Scientist: The target is a minor tail protein from unclassified Caudoviricetes, possibly just one domain of it: MRKRAGMRIAADMMNDNSIDEQTSSGLQLEDDFSFLSFRGEKVNGVTSLSITLEYVGSGITATAEGNIGDAIVGFLPEGWWPPEQITSYFGKSDDSDGSFTVQTTGRILLKTMNNNAVLDSGQLVFLAVMWISENN

The starting minibinder is: SEEMVRRLSNSEPFQFMAQFFLKFYRRGRERGMSDEEIIEEFWRRAGKGLTYDLFKRLALRYLRRVFQ

Predicted structure:
């Protein structure tokens, strides 16, 4: 017996990798970001998400203090929104990184990068975030 | 709970986050930070969606697996 891909598994009677809910679709993106992968999983009331994108815009340069202004990435699908605004960490295909937020409406915004860092066209952006939720 | 920690540790998005944590952890050790200092700092930057206790348990489990 059985584990079916995409099926929520309430108990470990079958194996060690139970997931209550998952998605890999429904991410909406702004024009400056191109889709590569998206995975959301819900396990025991914890939502976790991973997203890989290619930046295809004209470039973003952080200030000496790390500020980039709000750069809208896109929106998470309904059912995968946090109960409150959450800040997390994103990586880039070079050795720099930064912070992003997810709003309660699913909106994803890049907020900071390392001081003076540049996000160039063609670079990959790696976002990960987790939160406790009873209904997301 | 111990089962929650185990289940979360096996999820794909957790493995993705763990790679960011490992990079941050290695930098922290090079700067002389303790494990506890590194875990708390990363929690403040990326883990506040979880309680500190849960985040710390996940981080310590991961470090044991990587550095045995």
């Amino acid at each position: 017996m059985r584990k079916r891909a995409g099926m929520r598994i309430a108990a470990d009677m079958m194996n060690d990798n139970s997931i209550d809910e998952q998605t890999s679709s429904g991410l909406q993106l702004e024009d400056d970001f191109s889709f590569l992968s998206f995975r959301g999983e819900k396990v025991n009331g914890v939502t976790s998400l991973s997203i890989t994108l290619e930046y295809v815009g004209s470039g973003i340069t952080a200030t000496a203090e790390g500020n980039i202004g709000d750069a809208i990435v896109g929106f998470l699908p309904e059912g995968w929104w946090p109960p409150e605004q959450i800040t997390s960490y994103f990586g880039k295909s070079d050795d720099s990184d930064g912070s992003f937020t997810v709003q309660t409406t699913g909106r994803i915004l890049l907020k900071t990068m390392n001081n003076n860092a540049v996000l160039d066209s063609g670079q990959l952006v790696f976002l990960a975030v987790m939160w406790i939720s009873e209904n997301n | 709970s111990e089962e929650m920690v185990r289940r979360l540790s096996n999820s794909e998005p957790f493995q993705f986050m763990a790679q960011f944590f490992l990079k941050f952890y290695r930098r922290g050790r090079e700067r002389g930070m303790s494990d506890e200092e590194i875990i708390e700092e990363f929690w403040r930057r990326a883990g506040k969606g979880l309680t500190y206790d849960l985040f710390k348990r996940l981080a310590l489990r991961y470090l044991r697996r990587v550095f045995q």

Colleague: Every structure and every change in binding here is a prediction, not a measurement.

Scientist: The first step is L50I. In a binder loop, L50 rests against the target's M130 and W131. What does its isomer do?

Colleague: It comes out about level in the prediction, so the starting design remains the template. I50 keeps those partners and reaches the target's I132, while the binder's K23 loses its salt bridge to the target's D95. Either branched hydrophobic side chain seems to suit this patch.

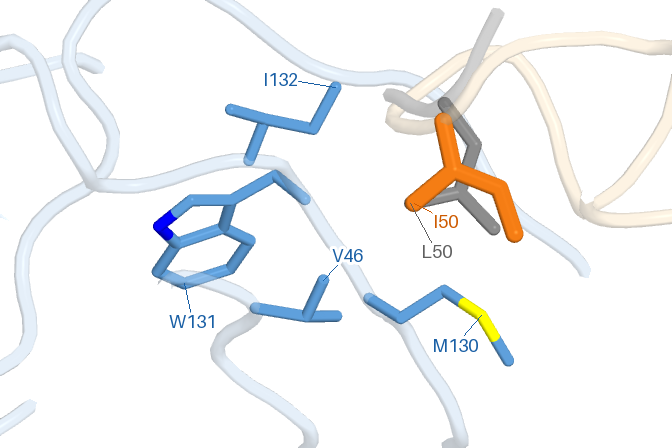
L50I beside the target's V46, M130, W131 and I132, with the old side chain gray, the new one orange and target residues blue. Here and below, any dashes link polar atoms that lie close in one sampled model; the discussion ignores those that don't recur across predictions.

Scientist: What about M17F? The methionine, in the binder's second helix, lies on the target's strand at A128, V129 and M130.

Colleague: The prediction barely moves, and the template stays. F17 covers the same residues, so there appears to be room for a ring but no reward for it.

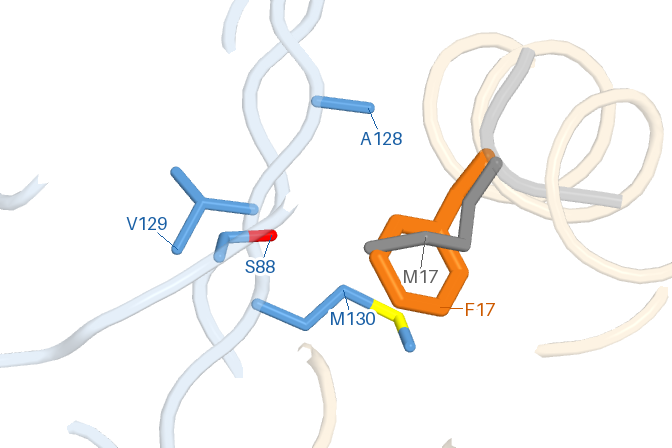
M17F with the target's S88, A128, V129 and M130.

Scientist: Next is A46P, in the binder's third helix. The alanine only grazes the target's T87, S88 and Y89.

Colleague: That falls far behind in the prediction, with no reliable placement on the target. Proline lacks an amide hydrogen and restricts the backbone, so it may distort the helix just where it approaches the target's strand.

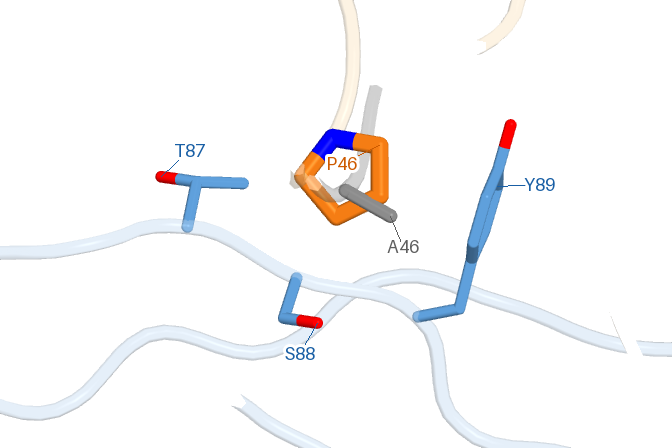
A46P near the target's T87, S88 and Y89.

Scientist: And F16M/F24M, both in the second helix? F16 sits on the target's S50, F126 and L127, while F24 hardly reaches its Y89.

Colleague: The pair comes out far ahead in the prediction and becomes the template. M16 keeps the old partners and adds A128, and M24 settles against Y89. Elsewhere, the binder's R45 gains a salt bridge to the target's D97, and the binder's F55 meets the target's M130. Flexible methionines may fit this sheet better than rigid rings, though neither mutation can be credited alone.

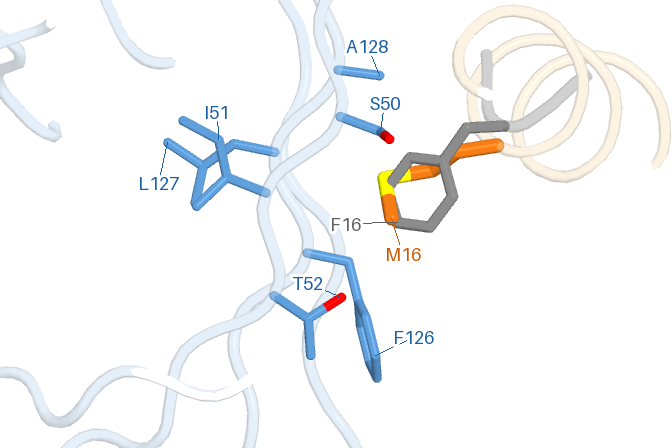
F16M with the target's S50, I51, T52, F126, L127 and A128.

Scientist: On that template, what does E12P do? E12, early in the second helix, forms a salt bridge with the target's R39 but also lies near its negative E41.

Colleague: In the prediction it comes out behind, so it is dropped. P12 touches E41, but the salt bridge is gone, and the binder's M16 slips off the target's L127. The attraction to R39 may be worth more than relief from the like charge, although proline's backbone constraints could also contribute.

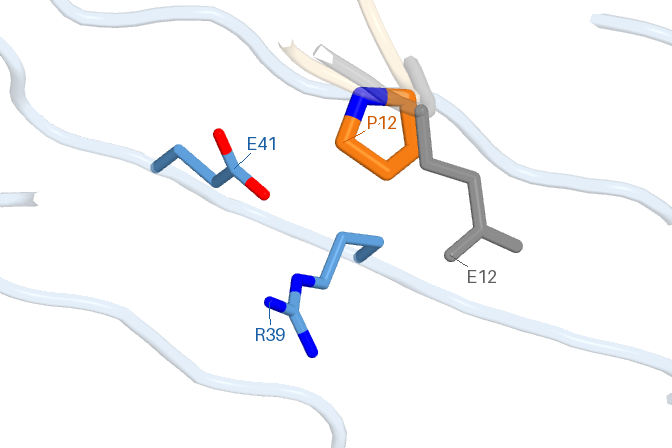
E12P beside the target's R39 and E41.

Scientist: Then F20M. This ring in the second helix covers the target's Y89, G91, F126 and A128.

Colleague: It finishes roughly even with the template in the prediction, and F20 stays. M20 gives up G91 but keeps the rest and adds F90 and L127. Spanning both target strands seems to matter more than being aromatic.

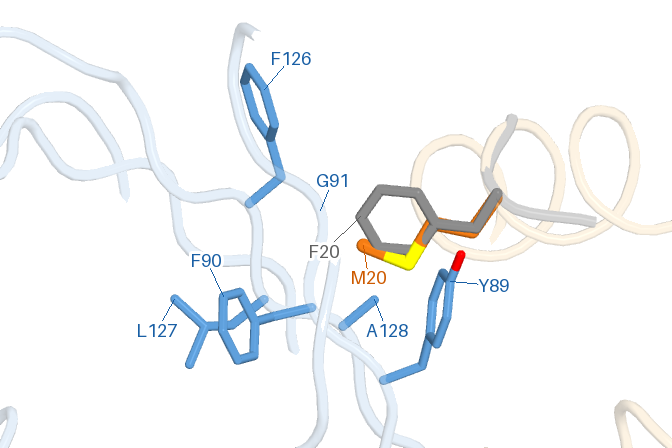
F20M against the target's Y89, F90, G91, F126, L127 and A128.

Scientist: How about M17L/K23L? M17 lies along the target's A128 to M130, and K23, further along the same helix, hydrogen bonds to the backbone of the target's D95.

Colleague: There is no clear predicted change, and neither is kept. L17 holds A128 and M130 but not V129. L23 loses the hydrogen bond and only brushes the target's Y89. The binder's F42 and F55 lose their packing, while its R7 gains a hydrogen bond to the backbone of the target's S18. The lysine looks dispensable, at least in this pairing.

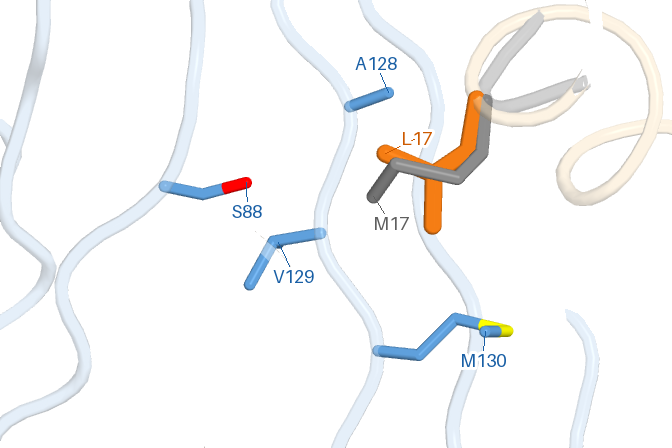
M17L with the target's S88, A128, V129 and M130.

Scientist: Now E3I/F20L. E3, in the first helix, has no lasting contact with the target, while F20 spans its Y89, G91, F126 and A128.

Colleague: The prediction puts this behind the template. I3 still makes no steady contact, L20 holds only Y89, and the binder's M16 loses the target's L127. Leucine may lack the reach of phenylalanine or methionine here, but the pair doesn't isolate that effect.

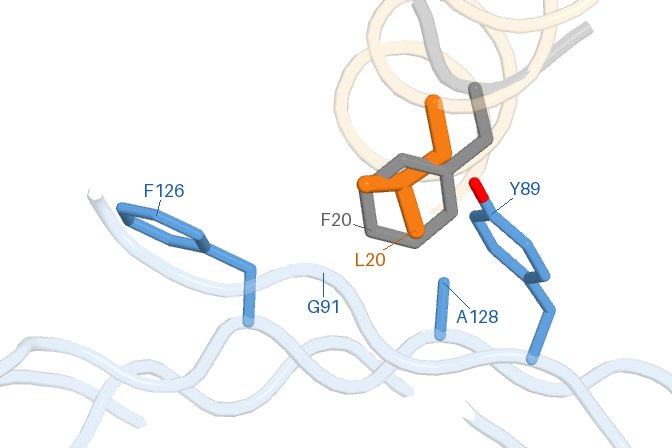
F20L near the target's Y89, G91, F126 and A128.

Scientist: What happens with M17R/G49D? M17 rests on the target's A128, V129 and M130. G49, in the binder's loop, makes a backbone-to-backbone hydrogen bond with the target's I132.

Colleague: It trails by a wide margin in the prediction, and no dependable complex emerges. Arginine would put a charge on a patch that accepts methionine, phenylalanine and leucine. Aspartate could disturb a loop shape that depends on glycine. Either or both might be responsible.

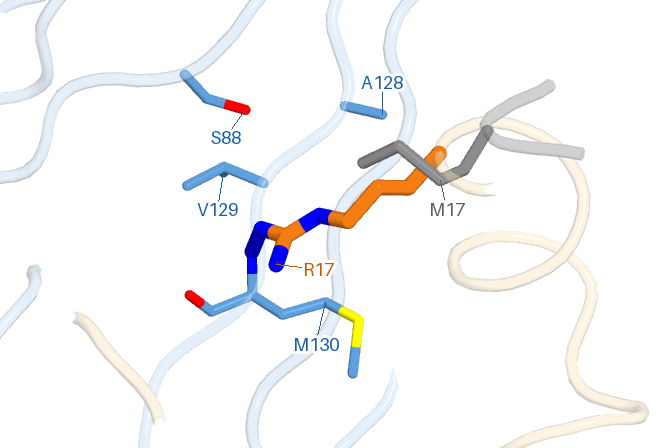
M17R with the target's S88, A128, V129 and M130.

Scientist: And E3N alone, replacing that glutamate with no steady target partner?

Colleague: It is a near tie in the prediction, so the template stands. N3 finds no partner either, though the binder's R7 picks up a hydrogen bond to the backbone of the target's S18. The charge at position 3 seems unimportant, which adds some suspicion to F20L in the earlier pair.

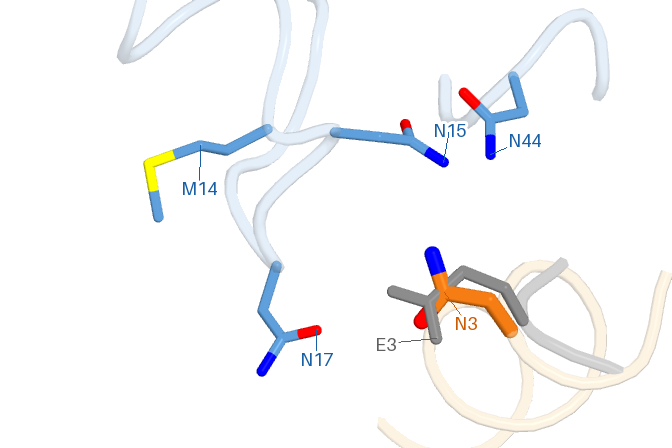
E3N with the target's M14, N15, N17 and N44.

Scientist: What about L50N, where the loop leucine meets the target's M130 and W131?

Colleague: This comes out far behind in the prediction, with no trustworthy binding pose. Asparagine is close to leucine in size but polar. Since isoleucine is tolerated, the likely problem is losing hydrophobic cover over those target side chains.

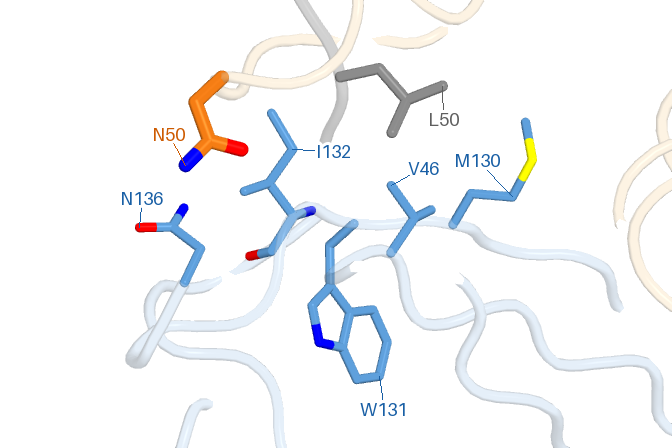
L50N laid onto the template's pose, beside the target's V46, M130, W131, I132 and N136.

Scientist: Next, L8Y/L50Y. L8 in the first helix touches the target's V43 and V46, and L50 its M130 and W131.

Colleague: The prediction leaves it far behind, and the binder's position is again uncertain. Tyrosine is bulkier than leucine and carries a hydroxyl, so it may crowd either hydrophobic site. The pair can't tell us which.

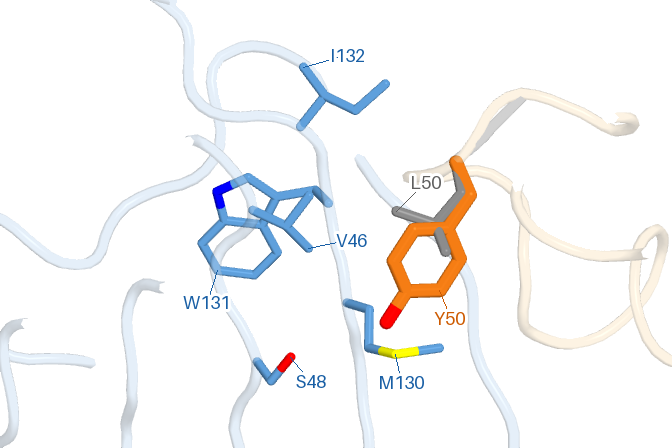
L50Y laid onto the template's pose, near the target's V46, S48, M130, W131 and I132.

Scientist: And A46D? In the template, A46 in the third helix hydrogen bonds through its backbone to the target's S88.

Colleague: It lands far behind in the prediction. D46 touches the target's Y89 and hydrogen bonds to its backbone, but the S88 bond is gone, and the binder's F55 leaves the target's M130. Partly burying a charge may cost more than the new bond returns. Taken with proline, this suggests a site suited to a small, neutral, helix-friendly residue.

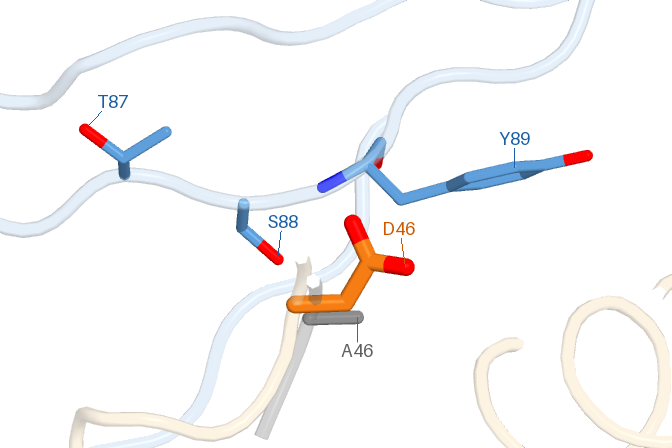
A46D against the target's T87, S88 and Y89.

Scientist: What does F67Y do? F67 is in the binder's fourth helix and has no steady contact with the target.

Colleague: It comes out ahead in the prediction and is carried into the template. Y67 makes no steady contact either, and the binder's L8 loses its touch on the target's V43, so the contacts don't explain the gain. An effect on the binder's own fold is possible, but that is a guess.

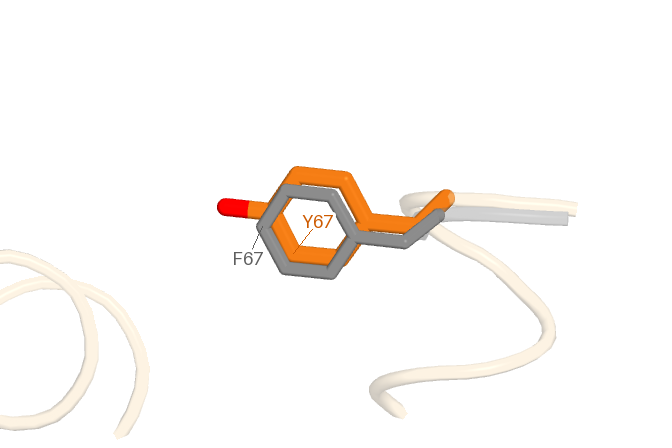
F67Y, with no target residue close enough to be drawn.

Scientist: Then K23P/F42K. K23 now forms a salt bridge with the target's D95, and F42, in the third helix, leans on its Y89.

Colleague: The predicted result is far behind the template. P23 has no steady contact, K42 barely reaches Y89, and the binder's F20 loses the target's Y89 and A128. Because leucine at 23 was tolerated, a proline-bent helix seems likelier than the missing charge alone. Swapping a ring for lysine at 42 could hurt too.

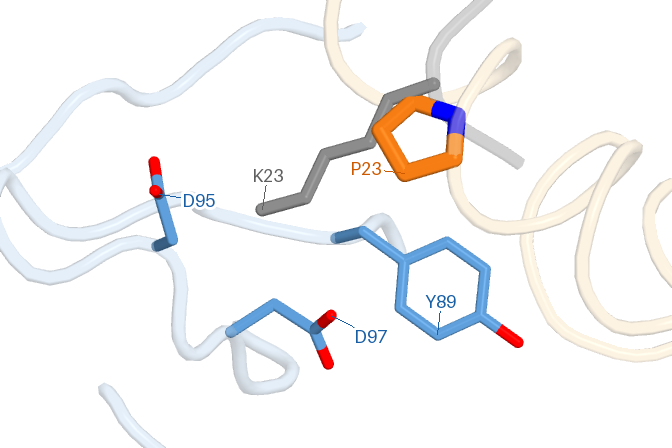
K23P near the target's Y89, D95 and D97.

Scientist: And M4F/K23P? M4, in the first helix, touches the target's N44, and K23 pairs with its D95.

Colleague: That also comes out far behind in the prediction. F4 spreads over the target's V43, N44 and V46, but P23 loses its partner. The binder's E12 and P13 both let go of the target's R39, and its F20 leaves the target's A128. Proline within the main contact helix is the shared suspect in both pairs, although it is never tested alone.

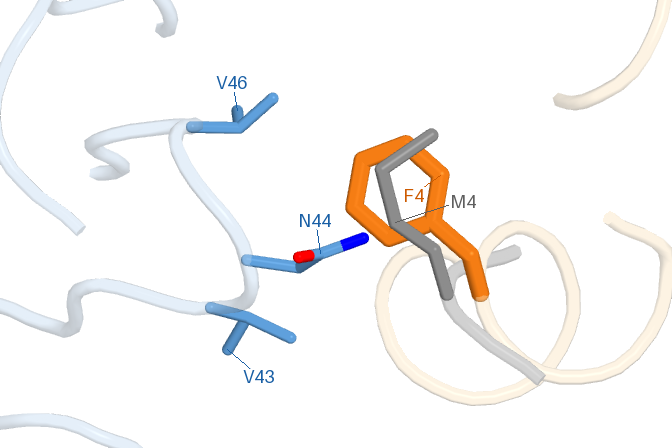
M4F beside the target's V43, N44 and V46.

Scientist: Which design is best overall?

Colleague: The template carrying F16M/F24M/F67Y, which comes out far ahead of the start in the prediction, with a confidently modelled interface. Its sequence is: SEEMVRRLSNSEPFQMMAQFFLKMYRRGRERGMSDEEIIEEFWRRAGKGLTYDLFKRLALRYLRRVYQ

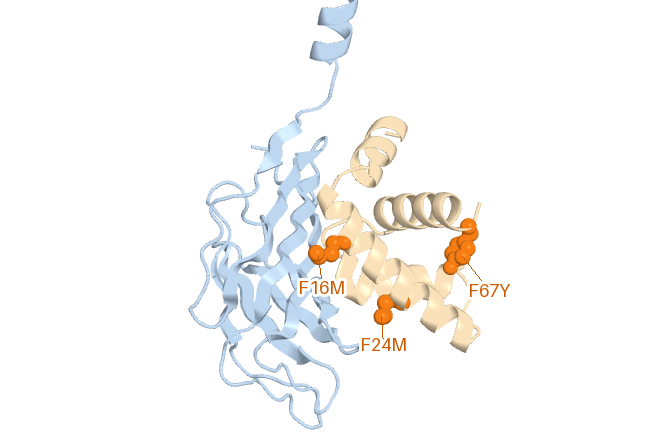
The final complex, with the target pale blue, the binder pale orange and the side chains that differ from the start as orange spheres.

Scientist: So what does this target want from a binder?

Colleague: The predictions favor an unbroken helix laying hydrophobic side chains across the target's sheet, especially Y89 and F126 to M130. On the binder, that means methionines at 16 and 24, favored as a pair, methionine, phenylalanine or leucine at 17, and phenylalanine or methionine at 20. In the loop, they favor leucine or isoleucine at 50 against the target's M130 and W131, beside a G49 whose backbone pairs with the target's I132. Alanine suits binder position 46, and tyrosine is favored at 67 for unclear reasons.

Around that core, the binder's E12 pairs with the target's R39, and its K23, R27 and R45 face the target's acidic D95 and D97, though K23 seems replaceable. The predictions argue against proline at binder positions 12 and 46, aspartate at 46 and asparagine at 50. With less certainty, since they appear only in pairs, they also argue against proline at 23, leucine at 20, charges at 17, 42 or 49, and tyrosine at 8 or 50.